Q: The target is a hydrogenase maturation protease from Consotaella salsifontis, possibly just one domain of it, and the binder is a nanobody.

Target sequence: MSGSDVAAHEVRGRDLGSGLAQLIIGVGNRFRGDDAAGPLVGEALAARGFEVEEHAGEGASLMELWRGRSHVVLIDATRSGAAPGTIIRFDAALQSVPTGIFHYSTHEFSVAEAIETARLLDWLPNSLRVFGIEGAAWDYGAPVSAPVAAAVERLANEIADLLAADTGPR

Starting nanobody: QVQLVESGGGLVQPGGSLRLSCAASGFTFSNYAMNWYRQVPGQGLEWVTSILPGGTTFYADSVKGRFTVSRDNPKSTVSLQMNSLKPEDTGVYYCMAVGLDKSSPDHWGQGTQVTVSS

Modelled complex:
Amino acid sequence: MSGSDVAAHEVRGRDLGSGLAQLIIGVGNRFRGDDAAGPLVGEALAARGFEVEEHAGEGASLMELWRGRSHVVLIDATRSGAAPGTIIRFDAALQSVPTGIFHYSTHEFSVAEAIETARLLDWLPNSLRVFGIEGAAWDYGAPVSAPVAAAVERLANEIADLLAADTGPR
Amino acid sequence: QVQLVESGGGLVQPGGSLRLSCAASGFTFSNYAMNWYRQVPGQGLEWVTSILPGGTTFYADSVKGRFTVSRDNPKSTVSLQMNSLKPEDTGVYYCMAVGLDKSSPDHWGQGTQVTVSS
Repeated sequence: MSGSDVAAHEVRGRDLGSGLAQLIIGVGNRFRGDDAAGPLVGEALAARGFEVEEHAGEGASLMELWRGRSHVVLIDATRSGAAPGTIIRFDAALQSVPTGIFHYSTHEFSVAEAIETARLLDWLPNSLRVFGIEGAAWDYGAPVSAPVAAAVERLANEIADLLAADTGPR
Repeated sequence: QVQLVESGGGLVQPGGSLRLSCAASGFTFSNYAMNWYRQVPGQGLEWVTSILPGGTTFYADSVKGRFTVSRDNPKSTVSLQMNSLKPEDTGVYYCMAVGLDKSSPDHWGQGTQVTVSS
């Protein structure tokens, strides 16, 4: 038997939610500066083997995307007046999610509205953690700002640790 | 046949440097995210760093600023330059590949030992 028995026993990102149907959703628009924050956090986590979907933020399709998932993590950009790169955290099982702080959507019914509607209809996942990264730059074609890029890496690491502690063997 | 083969491990004094290499074969390397993990004695497997196909890198807080990951897609290799090594960096270092589409399996190397000790 090979020396890879340790590696075969180790939990990979894809395996962390076995039987609990984990999903990470990166919400945003990659072509609009800091609105890429959610997608970029998702990309960092996908590299480590987590199941990740990128999404534009329309609320009805967002609820359909998380349907049947037990543990959902959602990341979006915020535009609340906080310092750029500030990470904002909500546990939707414990608190309502404010409307109006998440970055512009072309839809009247987007992230916060979807979550609060799902709460009223008893359609929330068992666990729904919502993270926001405060953005500064939103123009088409703009690069991600430096404080947001740093926050993307920190938040990806935080989420990876969170999901390993909740479901993975260590 | 998929293979990931790590090399470059060894014994080094605290404050020293090592460069690990991982040679990949048997899959389309340029489509994979590449990772370094380490197994510290008496602890679980710890993620160290990732590098995406396009070269974007991510680091664990414990190694940021000291370790640098790079990849050479034409040669199907990933490297880890480890500087300012500490006894806490001691462990078996594994190269690991993640297919970024949902149907591609992960691949693991056999590991290379790094020991930081006087």

How does this design sit?

A: All structures and binding effects here are computed, not measured. Numbering runs sequentially along each chain, not by an antibody scheme. The nanobody lies against target helices carrying E43, A44, A47, R48, E153 and N157, mainly through CDR2 and nearby residues. Its CDR3 forms salt bridges to the target's E53, R12 and R14.

Q: The first variant is G54S/G99N. What do those binder glycines touch, and what happens?

A: G54 in CDR2 has no stable contact, while G99 in CDR3 makes a backbone hydrogen bond to the target's R14. The variant ranks about the same. S54 finds no partner and N99 only grazes R14, so that bond seems dispensable. The starting design remains the parent, the best so far, on which each variant is built.

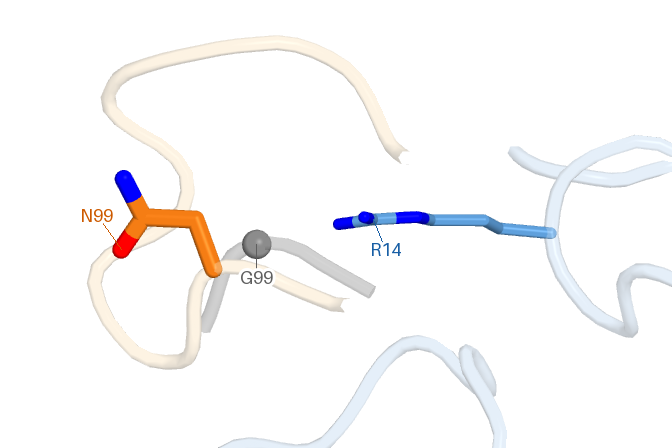
G99N near the target's R14, with the old side chain gray, the new one orange and target residues blue. Each close-up shows one of several predicted models, with close polar atoms joined by dashes; a bond that most other predictions lack is treated as absent in the text.

Q: What about K102G, at the CDR3 lysine paired with the target's E53?

A: Predicted affinity is lower. Glycine has no side chain to reach E53, and the lost salt bridge is the likely cost.

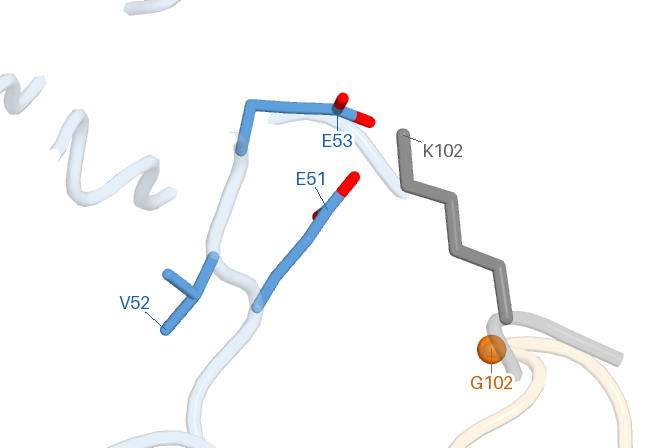
K102G beside the target's E51, V52 and E53.

Q: N35 in CDR1 hydrogen-bonds to the backbone of the target's A47. How does N35P fare?

A: It ranks far worse, and the model cannot place it reliably. Proline cannot donate that hydrogen bond and may also distort the binder's strand.

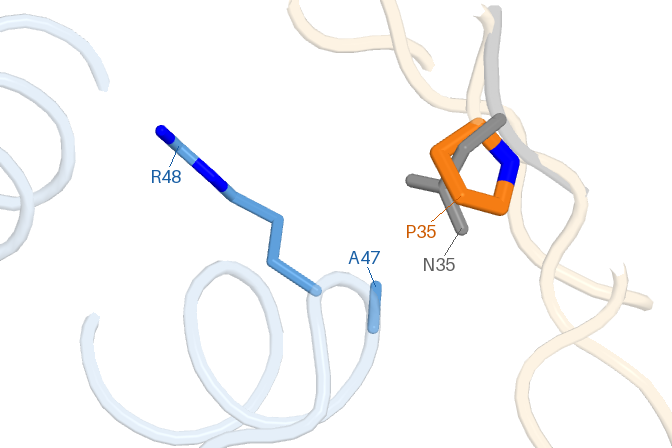
N35P laid onto the parent's pose, with the target's A47 and R48.

Q: Y59 in CDR2 bonds through its backbone to the target's E153 and N157. What does Y59R do?

A: The modelled interaction gets stronger. Arginine keeps the backbone bonds and adds a salt bridge to E153, which probably explains the gain. This variant becomes the parent.

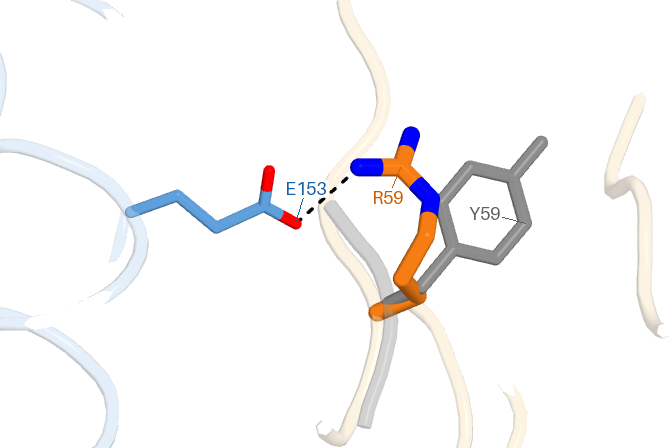
Y59R next to the target's E153.

Q: And L52E, where a CDR2 leucine rests against the target's E43 and A47?

A: It is much less likely to bind, by the model, and has no dependable pose. A carboxylate here would plausibly be partly buried and repelled by E43.

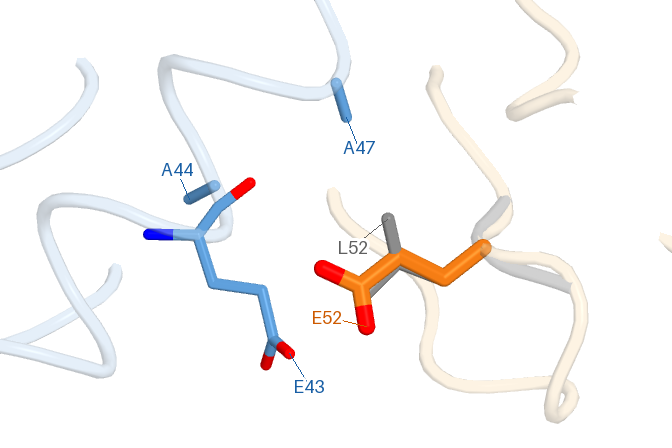
L52E laid onto the parent's pose, with the target's E43, A44 and A47.

Q: F58R/K102D changes the CDR2 ring lying on the target's A44 and the lysine paired with E53. What follows?

A: Predicted affinity drops sharply, and the placement is uncertain. Arginine brings charge to a nonpolar contact, while aspartate would face the like charge of E53. Either could be responsible.

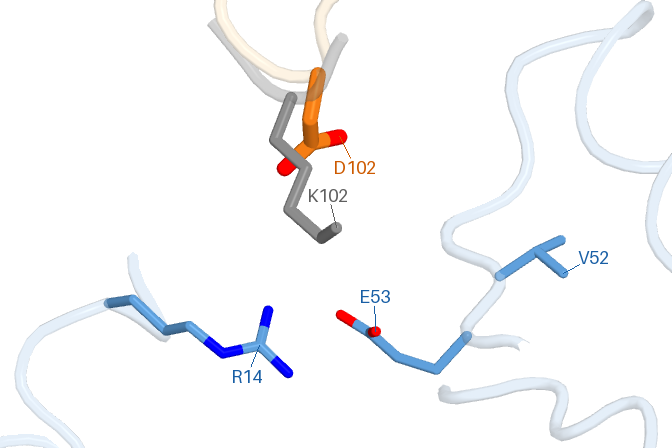
K102D laid onto the parent's pose, with the target's R14, V52 and E53.

Q: Neither N31 in CDR1 nor T56 in CDR2 holds a steady contact. How does N31S/T56L compare?

A: It ranks better and becomes the parent. S31 stays free, but L56 settles against the target's L40, and the binder's F58 now also reaches V152, E153 and A156. The binder loses the contacts of L52 with A47 and V98 with G49. A broader hydrophobic patch is a plausible reason, though this variant cannot separate the two changes.

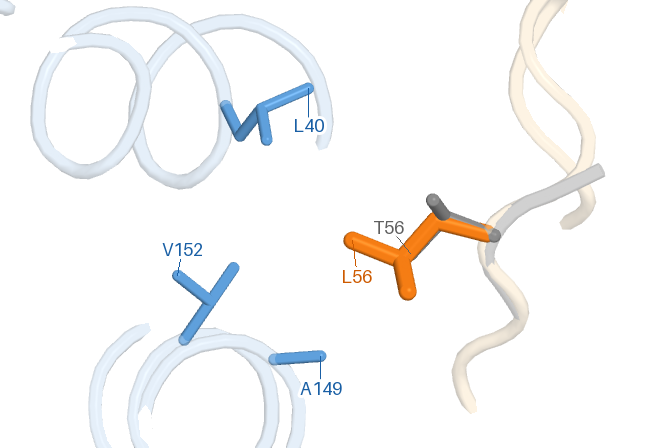
T56L with the target's L40, A149 and V152, the old binder laid onto the new pose.

Q: T57 in CDR2 only brushes the target's E153. What about T57L?

A: Predicted affinity is higher, and the change is carried forward. L57 itself still only brushes E153. In the binder's framework, D61 gains a hydrogen bond to N157 while nearing the like-charged D161, and K64 lies against E153. The benefit may be indirect, through how this stretch sits.

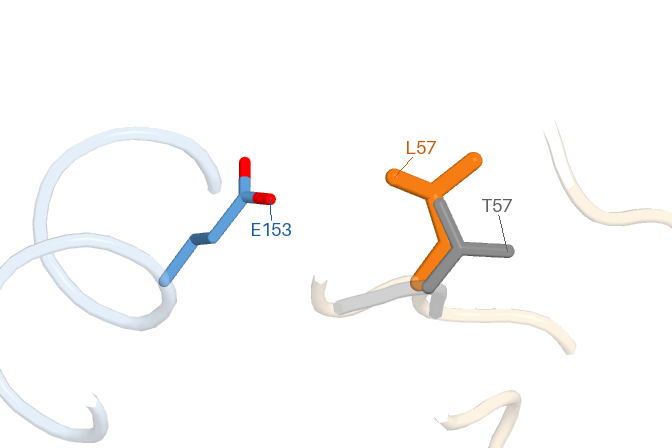
T57L near the target's E153.

Q: Next is L52N/D106E. What do those residues touch in this parent?

A: L52 leans on the target's E43, and D106 in CDR3 no longer has a steady partner. The variant ranks far worse, with no trustworthy pose. As with L52E, a polar group replaces the leucine, which suggests that position needs a nonpolar side chain, but D106E may contribute.

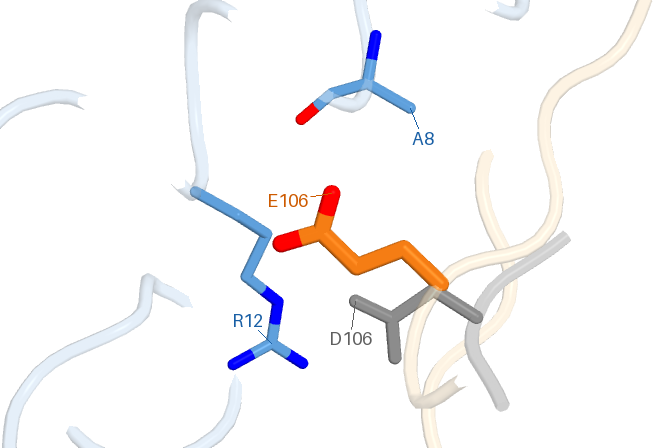
D106E laid onto the parent's pose, with the target's A8 and R12.

Q: L100 in CDR3 now nestles against the target's E43, A46 and A47. What comes of L100W?

A: The modelled interaction gets weaker. Tryptophan keeps only E43, probably because its large, rigid ring cannot fit against the alanines as leucine does.

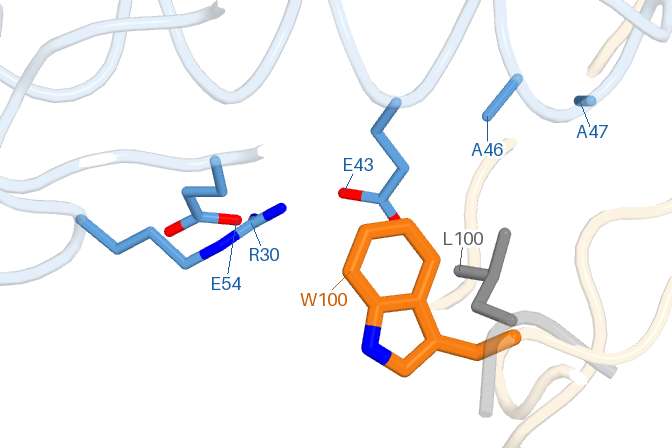
L100W among the target's R30, E43, A46, A47 and E54.

Q: R59Y restores tyrosine where arginine has backbone bonds to the target's E153 and N157, plus the salt bridge to E153. What is the effect?

A: Predicted affinity is much lower. The backbone bonds survive, but the arginine's salt bridge goes, as does the bond from the binder's D61 to N157. The binder's K64 switches to a salt bridge with E153, apparently without compensating. This supports a real role for the arginine side chain.

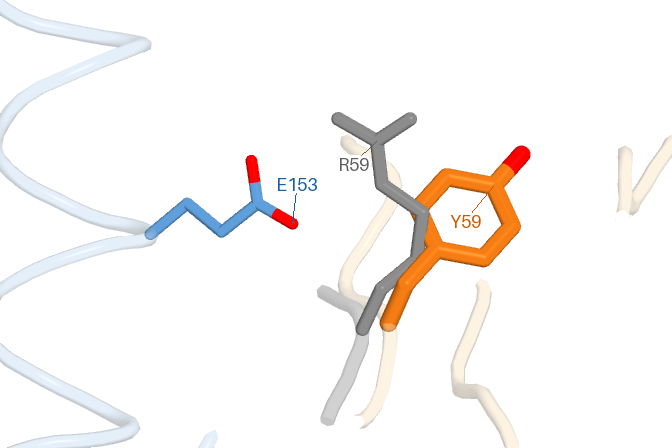
R59Y next to the target's E153.

Q: What about P53R, at a CDR2 proline that just skims the target's E43?

A: The ranking is essentially unchanged, so the parent stays. R53 gains a salt bridge and a backbone hydrogen bond to E43, but sits near the target's positive R30. The binder's L52 picks up L40 and A44, and its Y94 meets G3, while its L100 loses A47. The gains and costs may cancel.

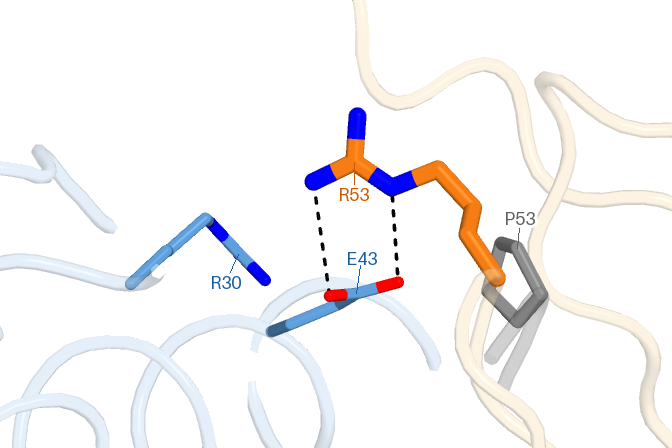
P53R with the target's R30 and E43.

Q: L56T puts threonine back where leucine meets the target's L40. How does it do?

A: By the model, it is far less likely to bind. T56 holds no contact, and the binder's L100 loses A47, although its A33 gains that residue. With S31 still present, this isolates the leucine's value, most likely as a hydrophobic partner for L40.

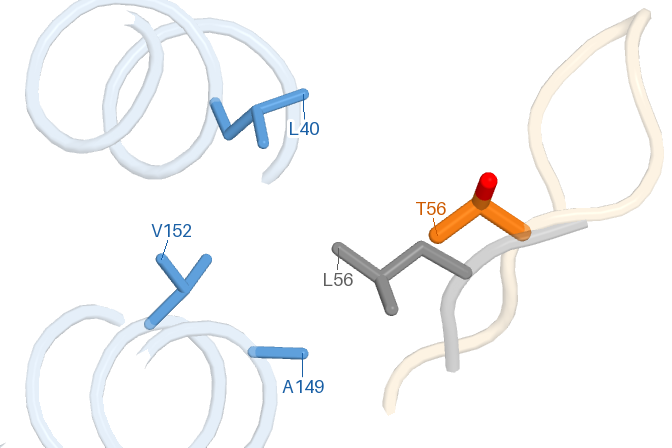
L56T with the target's L40, A149 and V152.

Q: What does F58R/K102D do in this parent, where F58 spans the target's A44, V152, E153 and A156, and K102 still pairs with E53?

A: Again it ranks far worse and cannot be placed with confidence. The changes gathered since apparently cannot offset losing both the ring and the salt bridge, and their shares remain unresolved.

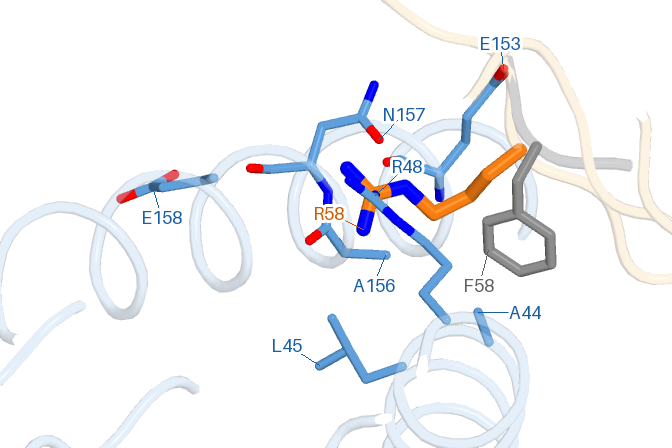
F58R laid onto the parent's pose, with the target's A44, L45, R48, E153, A156, N157 and E158.

Q: G99 has no lasting target contact by now. And G99K?

A: Predicted affinity holds about level, and the change is not kept. Lysine finds no partner either, though the binder's Y94 meets the target's G3. Together with the earlier asparagine, this suggests a tolerant position.

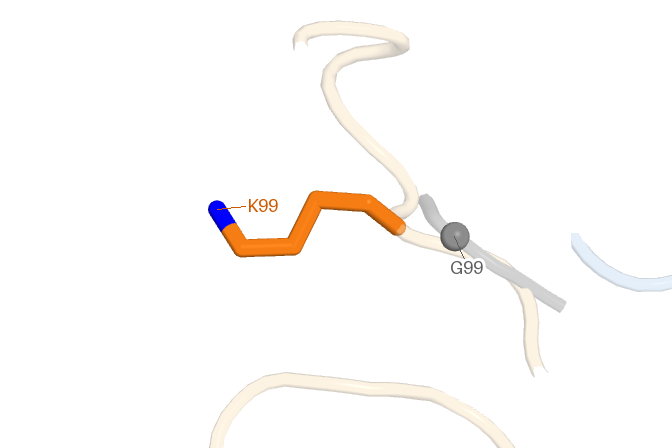
G99K, with no target residue close enough to be drawn.

Q: F58P/V98Q alters that same ring and a CDR3 valine touching the target's A47. What is the result?

A: The modelled interaction gets much weaker, with no reliable pose. Proline cannot cover the ring's surface and constrains the backbone, while glutamine puts a polar group against alanine. Either or both could explain it.

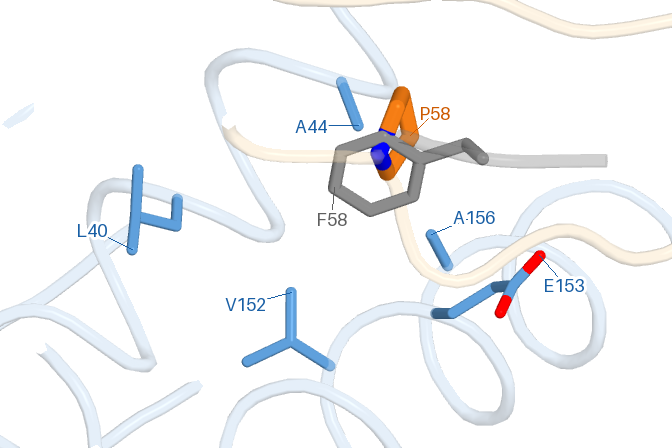
F58P laid onto the parent's pose, with the target's L40, A44, V152, E153 and A156.

Q: Which design ranks best overall?

A: The one carrying N31S/T56L/T57L/Y59R. It ranks far better than the start, and its predicted interface is confident.

Final sequence: QVQLVESGGGLVQPGGSLRLSCAASGFTFSSYAMNWYRQVPGQGLEWVTSILPGGLLFRADSVKGRFTVSRDNPKSTVSLQMNSLKPEDTGVYYCMAVGLDKSSPDHWGQGTQVTVSS

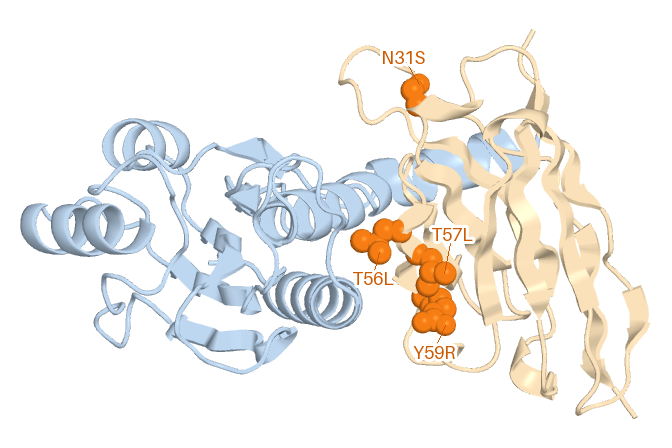
The whole final complex, target pale blue and binder pale orange, with side chains that differ from the start as orange spheres.

Q: What does this target want from a binder?

A: The predictions favor nonpolar side chains across its helices: the binder's L56 against L40, L52 against E43, and L100 against E43, A46 and A47. The binder's F58, spanning A44, V152, E153 and A156, and V98, on A47, belong to this surface too, though neither is changed alone. Leucine is also preferred at binder position 57, perhaps indirectly.

Around that surface, they favor positive partners for the target's glutamates, R59 for E153 and K102 for E53, and keeping N35 bonded to the backbone of A47. The binder's W47 and D61 add contacts with N157, but are untested.

In the binder, the predictions argue against acidic and probably other polar residues at 52, proline at 35, tryptophan at 100, and losing the leucine at 56 or the positive charge at 59 or 102. Extra positive charge at 53 or 99 brings no predicted gain.